The starting design is a 119-residue nanobody set against the ChsH2 C-terminal OB-fold domain-containing protein from Acetobacteraceae. All structures and binding outcomes here are computed predictions, not measurements.

Target: MDLRDPTLYAPSGVDDGAVLLALRDPATGALAFPRTPYGIGGSGTPAEAAEPVELSGRGEVLICVTVHQPLLPGMKVPLLVARLRLEEDIVLDGVLEGTEEPAPGTRVQAVLVPEEREGGPLLACRFRVAS

Starting nanobody: QLQLVESGGGLVQPGGSLRLSCEASGSTSIIFIMAWYRQAPGKQRELVAWITTSGRTDYADSVKGRFTISRDNAKNTVYLQMNSLRPEDTAIYYCAAFTRTSSDGETHWGKGTPVTVSS

This is the structural model for those sequences.
């Protein structure tokens, strides 16, 4: 199974859902995403002591913009890029499915979608508006 | 062991229709997404349509409104109904399966079924 960014996400086991791969500081409970080899920032806990955890991939839109100009070779536009707050209180930027910008507060969930890539089919993580 | 077999391709006039089939056999319970790709001569392979085990679908913009992907869970078969065919739809069409369990280097492609749209 080919994932575009296998260090960032994995299949959730439910339909096309995805989970996000994070670290938890066992001393403080703090979460970090993405995982780093150097531990969780600000806590002093070394990376080997940090606990691997999976974030649900559910959250809400804080802001969404439409990118109309490709900034990288092969980037398909228009592209919806959103800043999201996950239910675990992690803020990240993600790509939304669809063509219309959702309002702030709209619920989303992480999913895996097929993309074409040299060497075979590839799954990428996107965020789908939850109904 | 998962195997995919496509069928239903052929020669058709512009405006015509074809229905492609992809039958999966073997370890089909681990499949969570099935997709159709196509490759025209001299072009890169492109995603056409995909469907999840729950029936969610999506399509490339170039085929929306003309093609419909569907599945028959009892037969482990995915279909691509292609209507209003155009010469630019000419390609080899490939079925792909995405699975939850990893098997390093294992690609779940069919062998392809050629479609030619020509007057």
């Amino acid at each position: 199974m080919d994932l575009r960014d296998p260090t960032l996400y994995a299949p959730s086991g439910v339909d096309d859902g995805a989970v996000l791969l994070a670290l938890r500081d066992p001393a403080t409970g703090a979460l970090a995403f993405p995982r780093t080899p150097y531990g969780i920032g600000g806590s002093g806990t070394p990376a080997e002591a940090a606990e691997p955890v999976e974030l649900s991939g559910r959250g809400e839109v804080l802001i969404c913009v439409t990118v109309h100009q490709p900034l990288l070779p092969g980037m398909k536009v228009p592209l919806l890029v959103a800043r999201l707050r996950l239910e675990e209180d992690i803020v990240l930027d993600g790509v939304l499915e669809g063509t219309e910008e959702p309002a702030p507060g709209t619920r989303v969930q992480a999913v895996l979608v097929p993309e074409e890539r040299e060497g075979g089919p590839l799954l990428a993580c996107r965020f789908r508006v939850a109904s | 062991q998962l195997q995919l077999v496509e069928s239903g391709g052929g020669l058709v006039q512009p405006g015509g229709s074809l229905r492609l089939s992809c039958e999966a056999s073997g370890s089909t319970s681990i499949i969570f997404i099935m997709a159709w790709y196509r490759q025209a001569p001299g072009k890169q392979r492109e995603l056409v349509a995909w469907i999840t085990t729950s029936g969610r679908t999506d399509y490339a913009d170039s085929v929306k409104g003309r093609f419909t992907i569907s599945r028959d869970n009892a037969k482990n078969t995915v279909y691509l109904q292609m209507n209003s065919l155009r010469p630019e739809d000419t390609a080899i069409y490939y079925c792909a399966a995405f699975t939850r369990t990893s098997s390093d280097g294992e690609t779940h492609w069919g062998k392809g079924t050629p479609v030619t749209v020509s007057s």

Numbering runs sequentially along each chain, without an antibody scheme. The binder's CDR2 hydrogen-bonds to target loop residue D15 through T52, T53 and S54. Its F32, I33, L47, W50 and F98 cover a nonpolar strand surface formed by target L112, V113, P114 and L123. Each round edits the baseline, the best design so far.

What does R100->W do in CDR3?

Result: Predicted binding is weaker. The arginine lies against target G13 and D15 and hydrogen-bonds to the latter's backbone. The variant cannot be placed reliably, so losing that bond is only a possible cause.

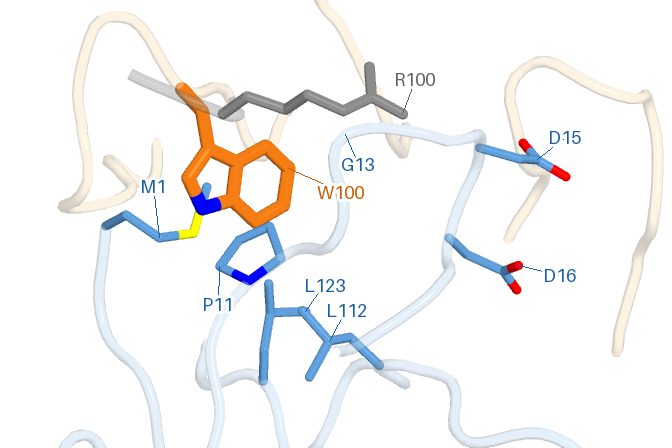
R100->W near target G13 and D15, with the old side chain gray, the new one orange and target residues blue. Throughout, dashed lines are the polar contacts of just the one model drawn; the text goes by what most predictions agree on, which may be fewer bonds.

How does F32->S/R56->F fare, across CDR1 and CDR2?

Result: The modelled interaction gets much weaker, and no dependable pose emerges. Binder F32 touches target M1, D15, D16, L112 and L123, a surface serine is probably too small to cover. Replacing binder R56 removes a positive charge beside target R128, but any relief is hidden in the pair.

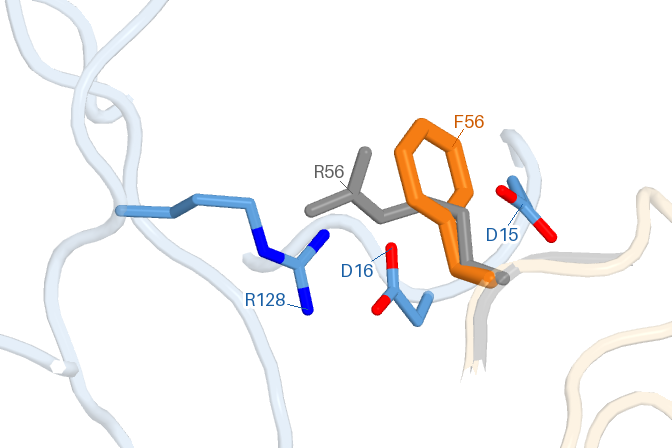
R56->F beside target D15, D16 and R128.

What about A96->F, at the base of CDR3?

Result: The edit is predicted to be strongly deleterious. The alanine has no consistent target contact and the variant's placement is uncertain, so contacts do not explain this.

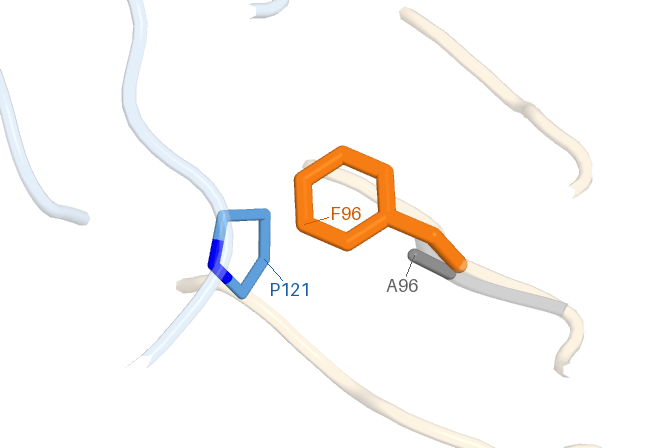
A96->F with target P121.

What follows from S54->R/R100->Y?

Result: Predicted binding is far weaker, with no reliable pose. Both original residues hydrogen-bond to target D15, so the pair may disrupt the hold on that loop, even though arginine could in principle pair with aspartate.

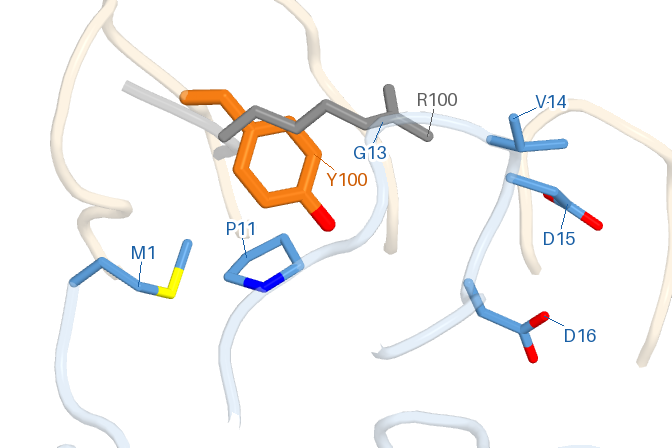
R100->Y near target G13, V14 and D15.

How does the baseline respond to F32->G/S54->Y?

Result: The modelled interaction weakens greatly, and the binder's position is unresolved. Glycine removes a ring that covers target L112 and L123, while tyrosine replaces a compact partner of target D15. Either could contribute.

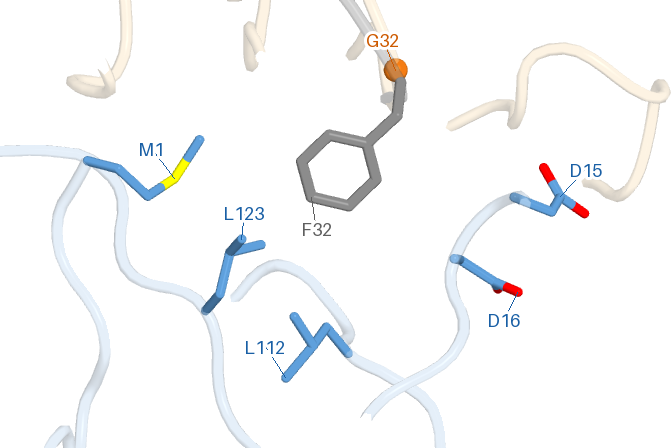
F32->G near target D16, L112 and L123.

What happens with F32->R alone?

Result: Predicted binding is much weaker. No trustworthy pose is available, but a flexible, charged side chain plausibly suits target L112 and L123 less than a nonpolar ring, despite the aspartates nearby.

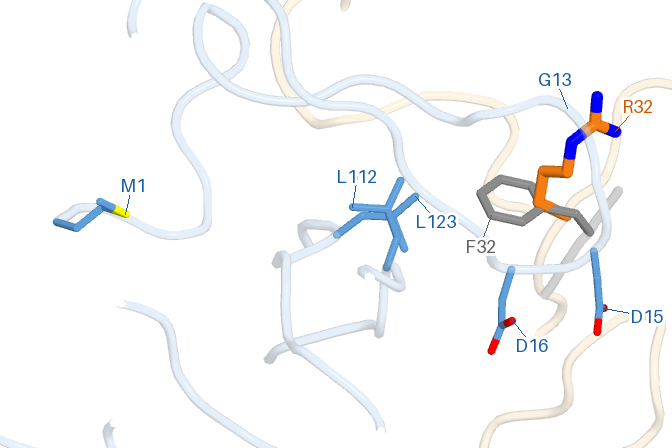
F32->R among target D15, D16, L112 and L123.

Where does R56->N/F98->H lead?

Result: The pair is predicted to be highly deleterious and yields no settled pose. Binder F98, in CDR3, rests on target P114, P121 and L123, which may disfavor the more polar histidine. Removing the charge near target R128 again cannot be judged separately.

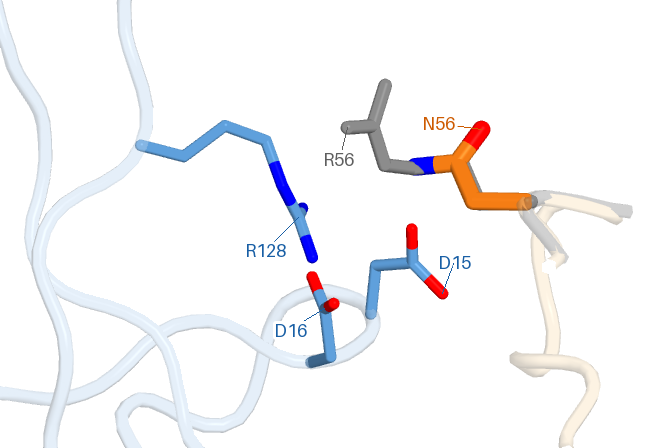
R56->N beside target D15, D16 and R128.

What comes of W50->M/T52->A, both in CDR2?

Result: The modelled interaction gets far weaker. Binder W50 covers target V113 and P114, and binder T52 hydrogen-bonds to target D15. Losing both a broad ring and a hydroxyl is a likely cause, though the variant's geometry is uncertain.

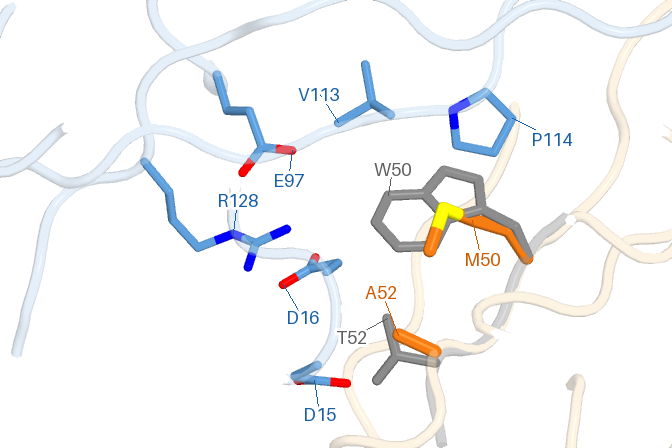
W50->M/T52->A with target D15, D16, V113 and P114.

What does G105->S do in CDR3?

Result: Predicted binding is stronger, and the edit enters the baseline. The glycine has no lasting contact, whereas serine brushes target M1, D2 and L123, and binder D104 now rests on target M1. The loop may be settling closer to the target's N-terminus.

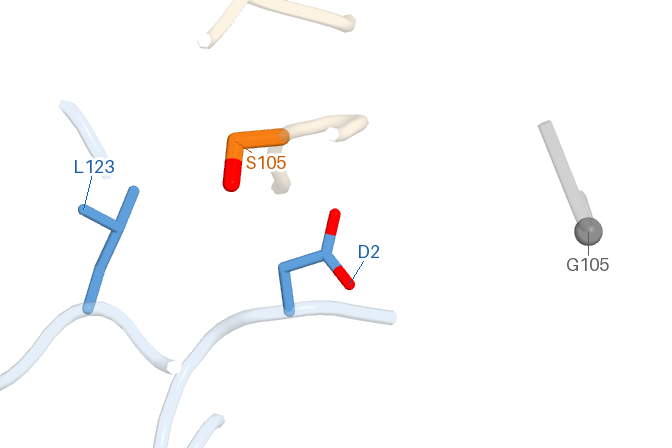
G105->S near target D2 and L123.

How does F32->Y compare with this baseline?

Result: The modelled interaction gets weaker. Phenylalanine here touches target D16, L112 and L123, while tyrosine keeps only the leucines. The added hydroxyl may be awkward to accommodate without a hydrogen-bond partner.

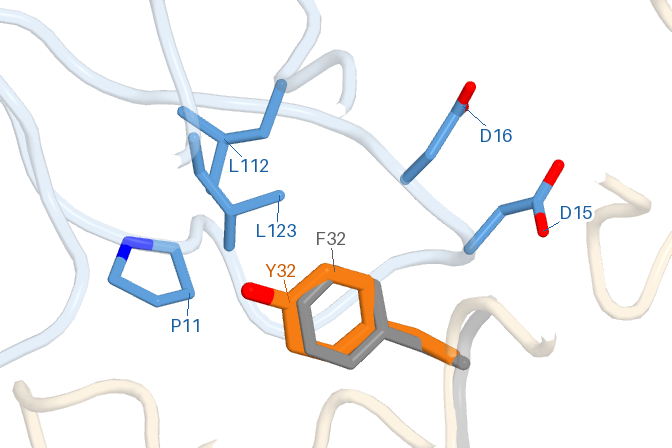
F32->Y with target D16, L112 and L123.

What about T53->R/S105->V, spanning CDR2 and CDR3?

Result: The pair is predicted to be beneficial, and both edits carry forward. Valine turns serine's glancing contacts into packing against target L3, P11 and L123, and its backbone hydrogen-bonds to that of target D2. Binder position 53 loses its side-chain bond to target D15 but keeps its backbone bond. Added nonpolar packing is a plausible reason, though this round isolates neither edit.

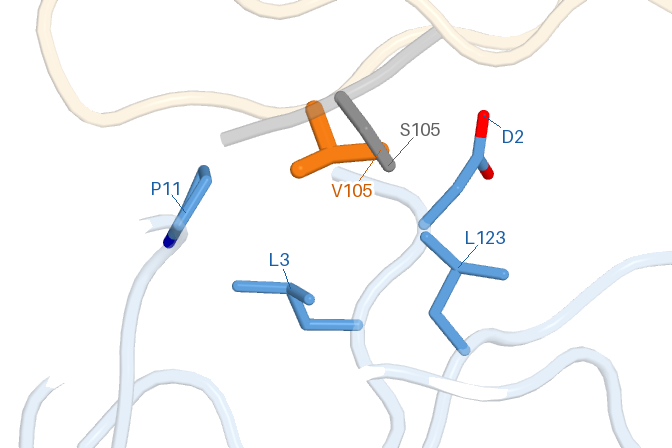
S105->V among target D2, L3, P11 and L123.

What happens next door, with D104->G?

Result: The modelled interaction gets stronger, and the baseline takes the glycine. The aspartate's contact with target M1 gives way to a light touch on target P11, which binder F32 now also meets. Binder Y37 and F98 shift from target P121 to L122, and F98 also leaves target P114. Glycine's flexibility may permit this rearrangement.

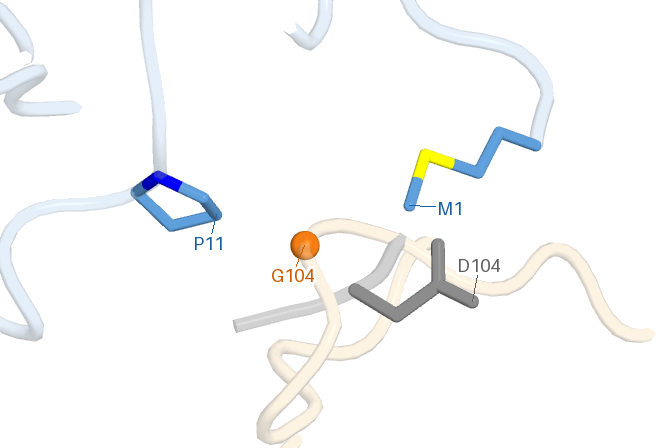
D104->G near target M1 and P11.

How does R53->G/R100->Y fare?

Result: Predicted binding is much weaker, and the nanobody sits differently. Binder position 53 exchanges its backbone bond to target D15 for faint contact with target L92 and D93. Binder position 100 moves from target P11 and G13 to V67 and L71, suggesting that the pair undermines the earlier arrangement.

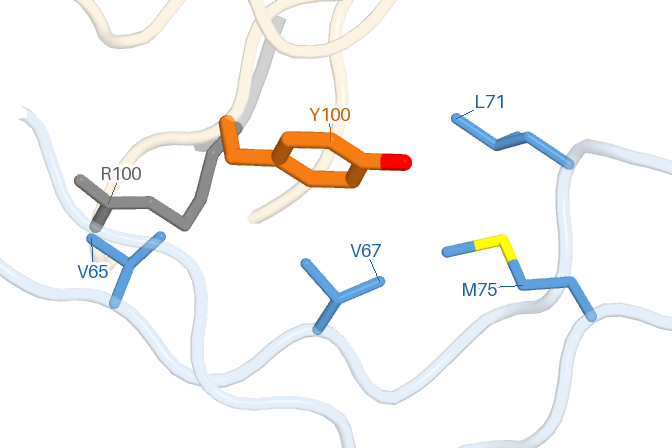
R100->Y with target V65, V67, L71 and M75.

What does R100->Y do by itself?

Result: It is predicted to be strongly deleterious, so a large loss does not require the edit at position 53. The pose changes again. Tyrosine lies against target I63, V65 and V81 and hydrogen-bonds to target D93 and the backbone of target A82 and R83. One well-connected residue apparently cannot make up for leaving the original site.

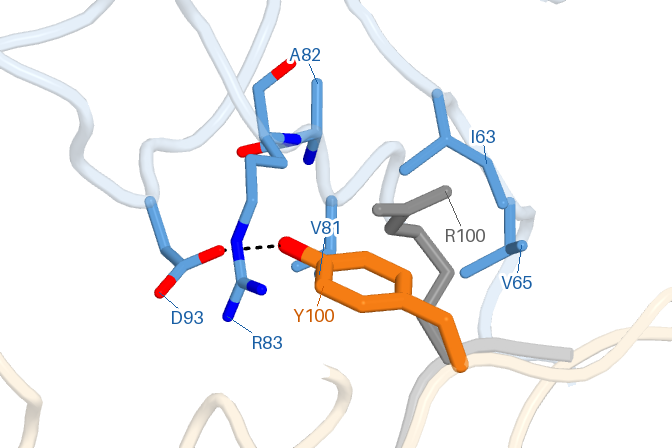
R100->Y among target I63, V65, V81, A82, R83 and D93.

What follows from F32->P/R53->Q?

Result: The modelled interaction gets weaker. Proline only grazes target P11 and D15, giving up the ring's packing on target L112 and L123. Glutamine keeps the backbone bond to target D15 and also leans on that residue. Elsewhere, binder I33, Y37 and E46 gain contacts, but binder R100 leaves target G13 and binder T107 loses a hydrogen bond to target D2. The missing ring fits the other results at position 32, although the edits are not separated.

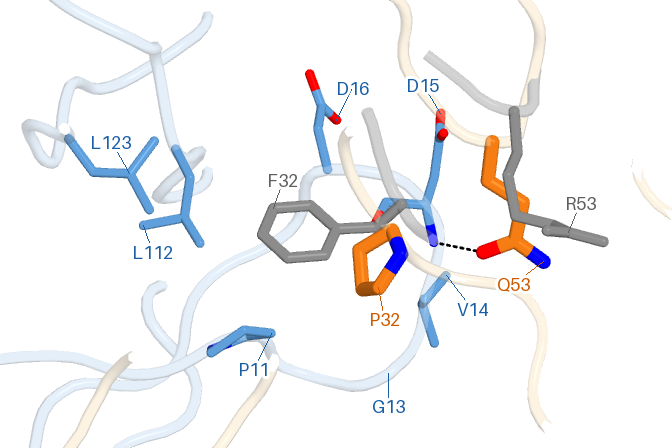
F32->P/R53->Q with target P11, D15, L112 and L123.

How does the baseline respond to S54->Y alone?

Result: Predicted binding is far weaker. Serine hydrogen-bonds to target D15 through both backbone and side chain. Tyrosine keeps the backbone bond and lies against the aspartate, its hydroxyl presumably too far out to substitute. Binder Y37, F98 and T107 also lose target L122, with Y37 returning to target P121 and F98 to target P114.

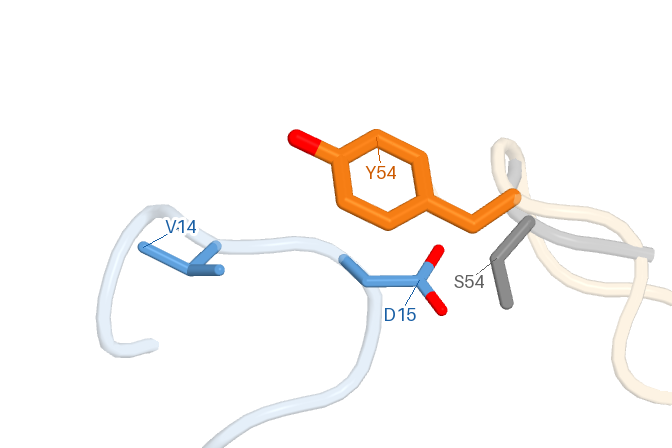
S54->Y beside target V14 and D15.

The best design of the series is the baseline from round 12, carrying T53->R/D104->G/G105->V. Its predicted binding is far stronger than the start's, and its interface is modelled with confidence.

Final nanobody: QLQLVESGGGLVQPGGSLRLSCEASGSTSIIFIMAWYRQAPGKQRELVAWITRSGRTDYADSVKGRFTISRDNAKNTVYLQMNSLRPEDTAIYYCAAFTRTSSGVETHWGKGTPVTVSS

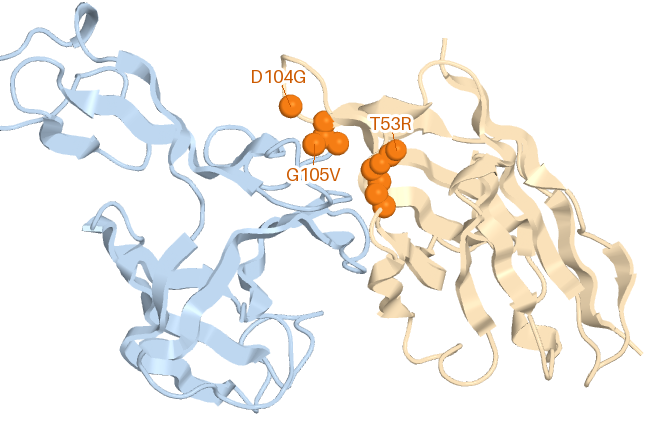
The final complex, with the target pale blue, the binder pale orange and side chains that differ from the start as orange spheres.

Against this target, the predictions favor a binder that combines compact hydrogen-bond donors with nonpolar cover. Target D15 is held by the small hydroxyl side chains of binder T52 and S54, along with the backbone at positions 53 and 54. Target P11, L112 and L123 suit phenylalanine at binder position 32, where even tyrosine is disfavored. Binder W50 covers target V113 and P114, and binder F98 covers target L122 and L123. Both rings look worth keeping, though each is changed only in a pair.

In CDR3, the predictions favor arginine at 100, glycine at 104 and a compact nonpolar valine at 105, the last assessed only together with arginine at 53. They argue against aromatic bulk at binder positions 54, 96 and 100, and against small, polar or charged replacements at 32.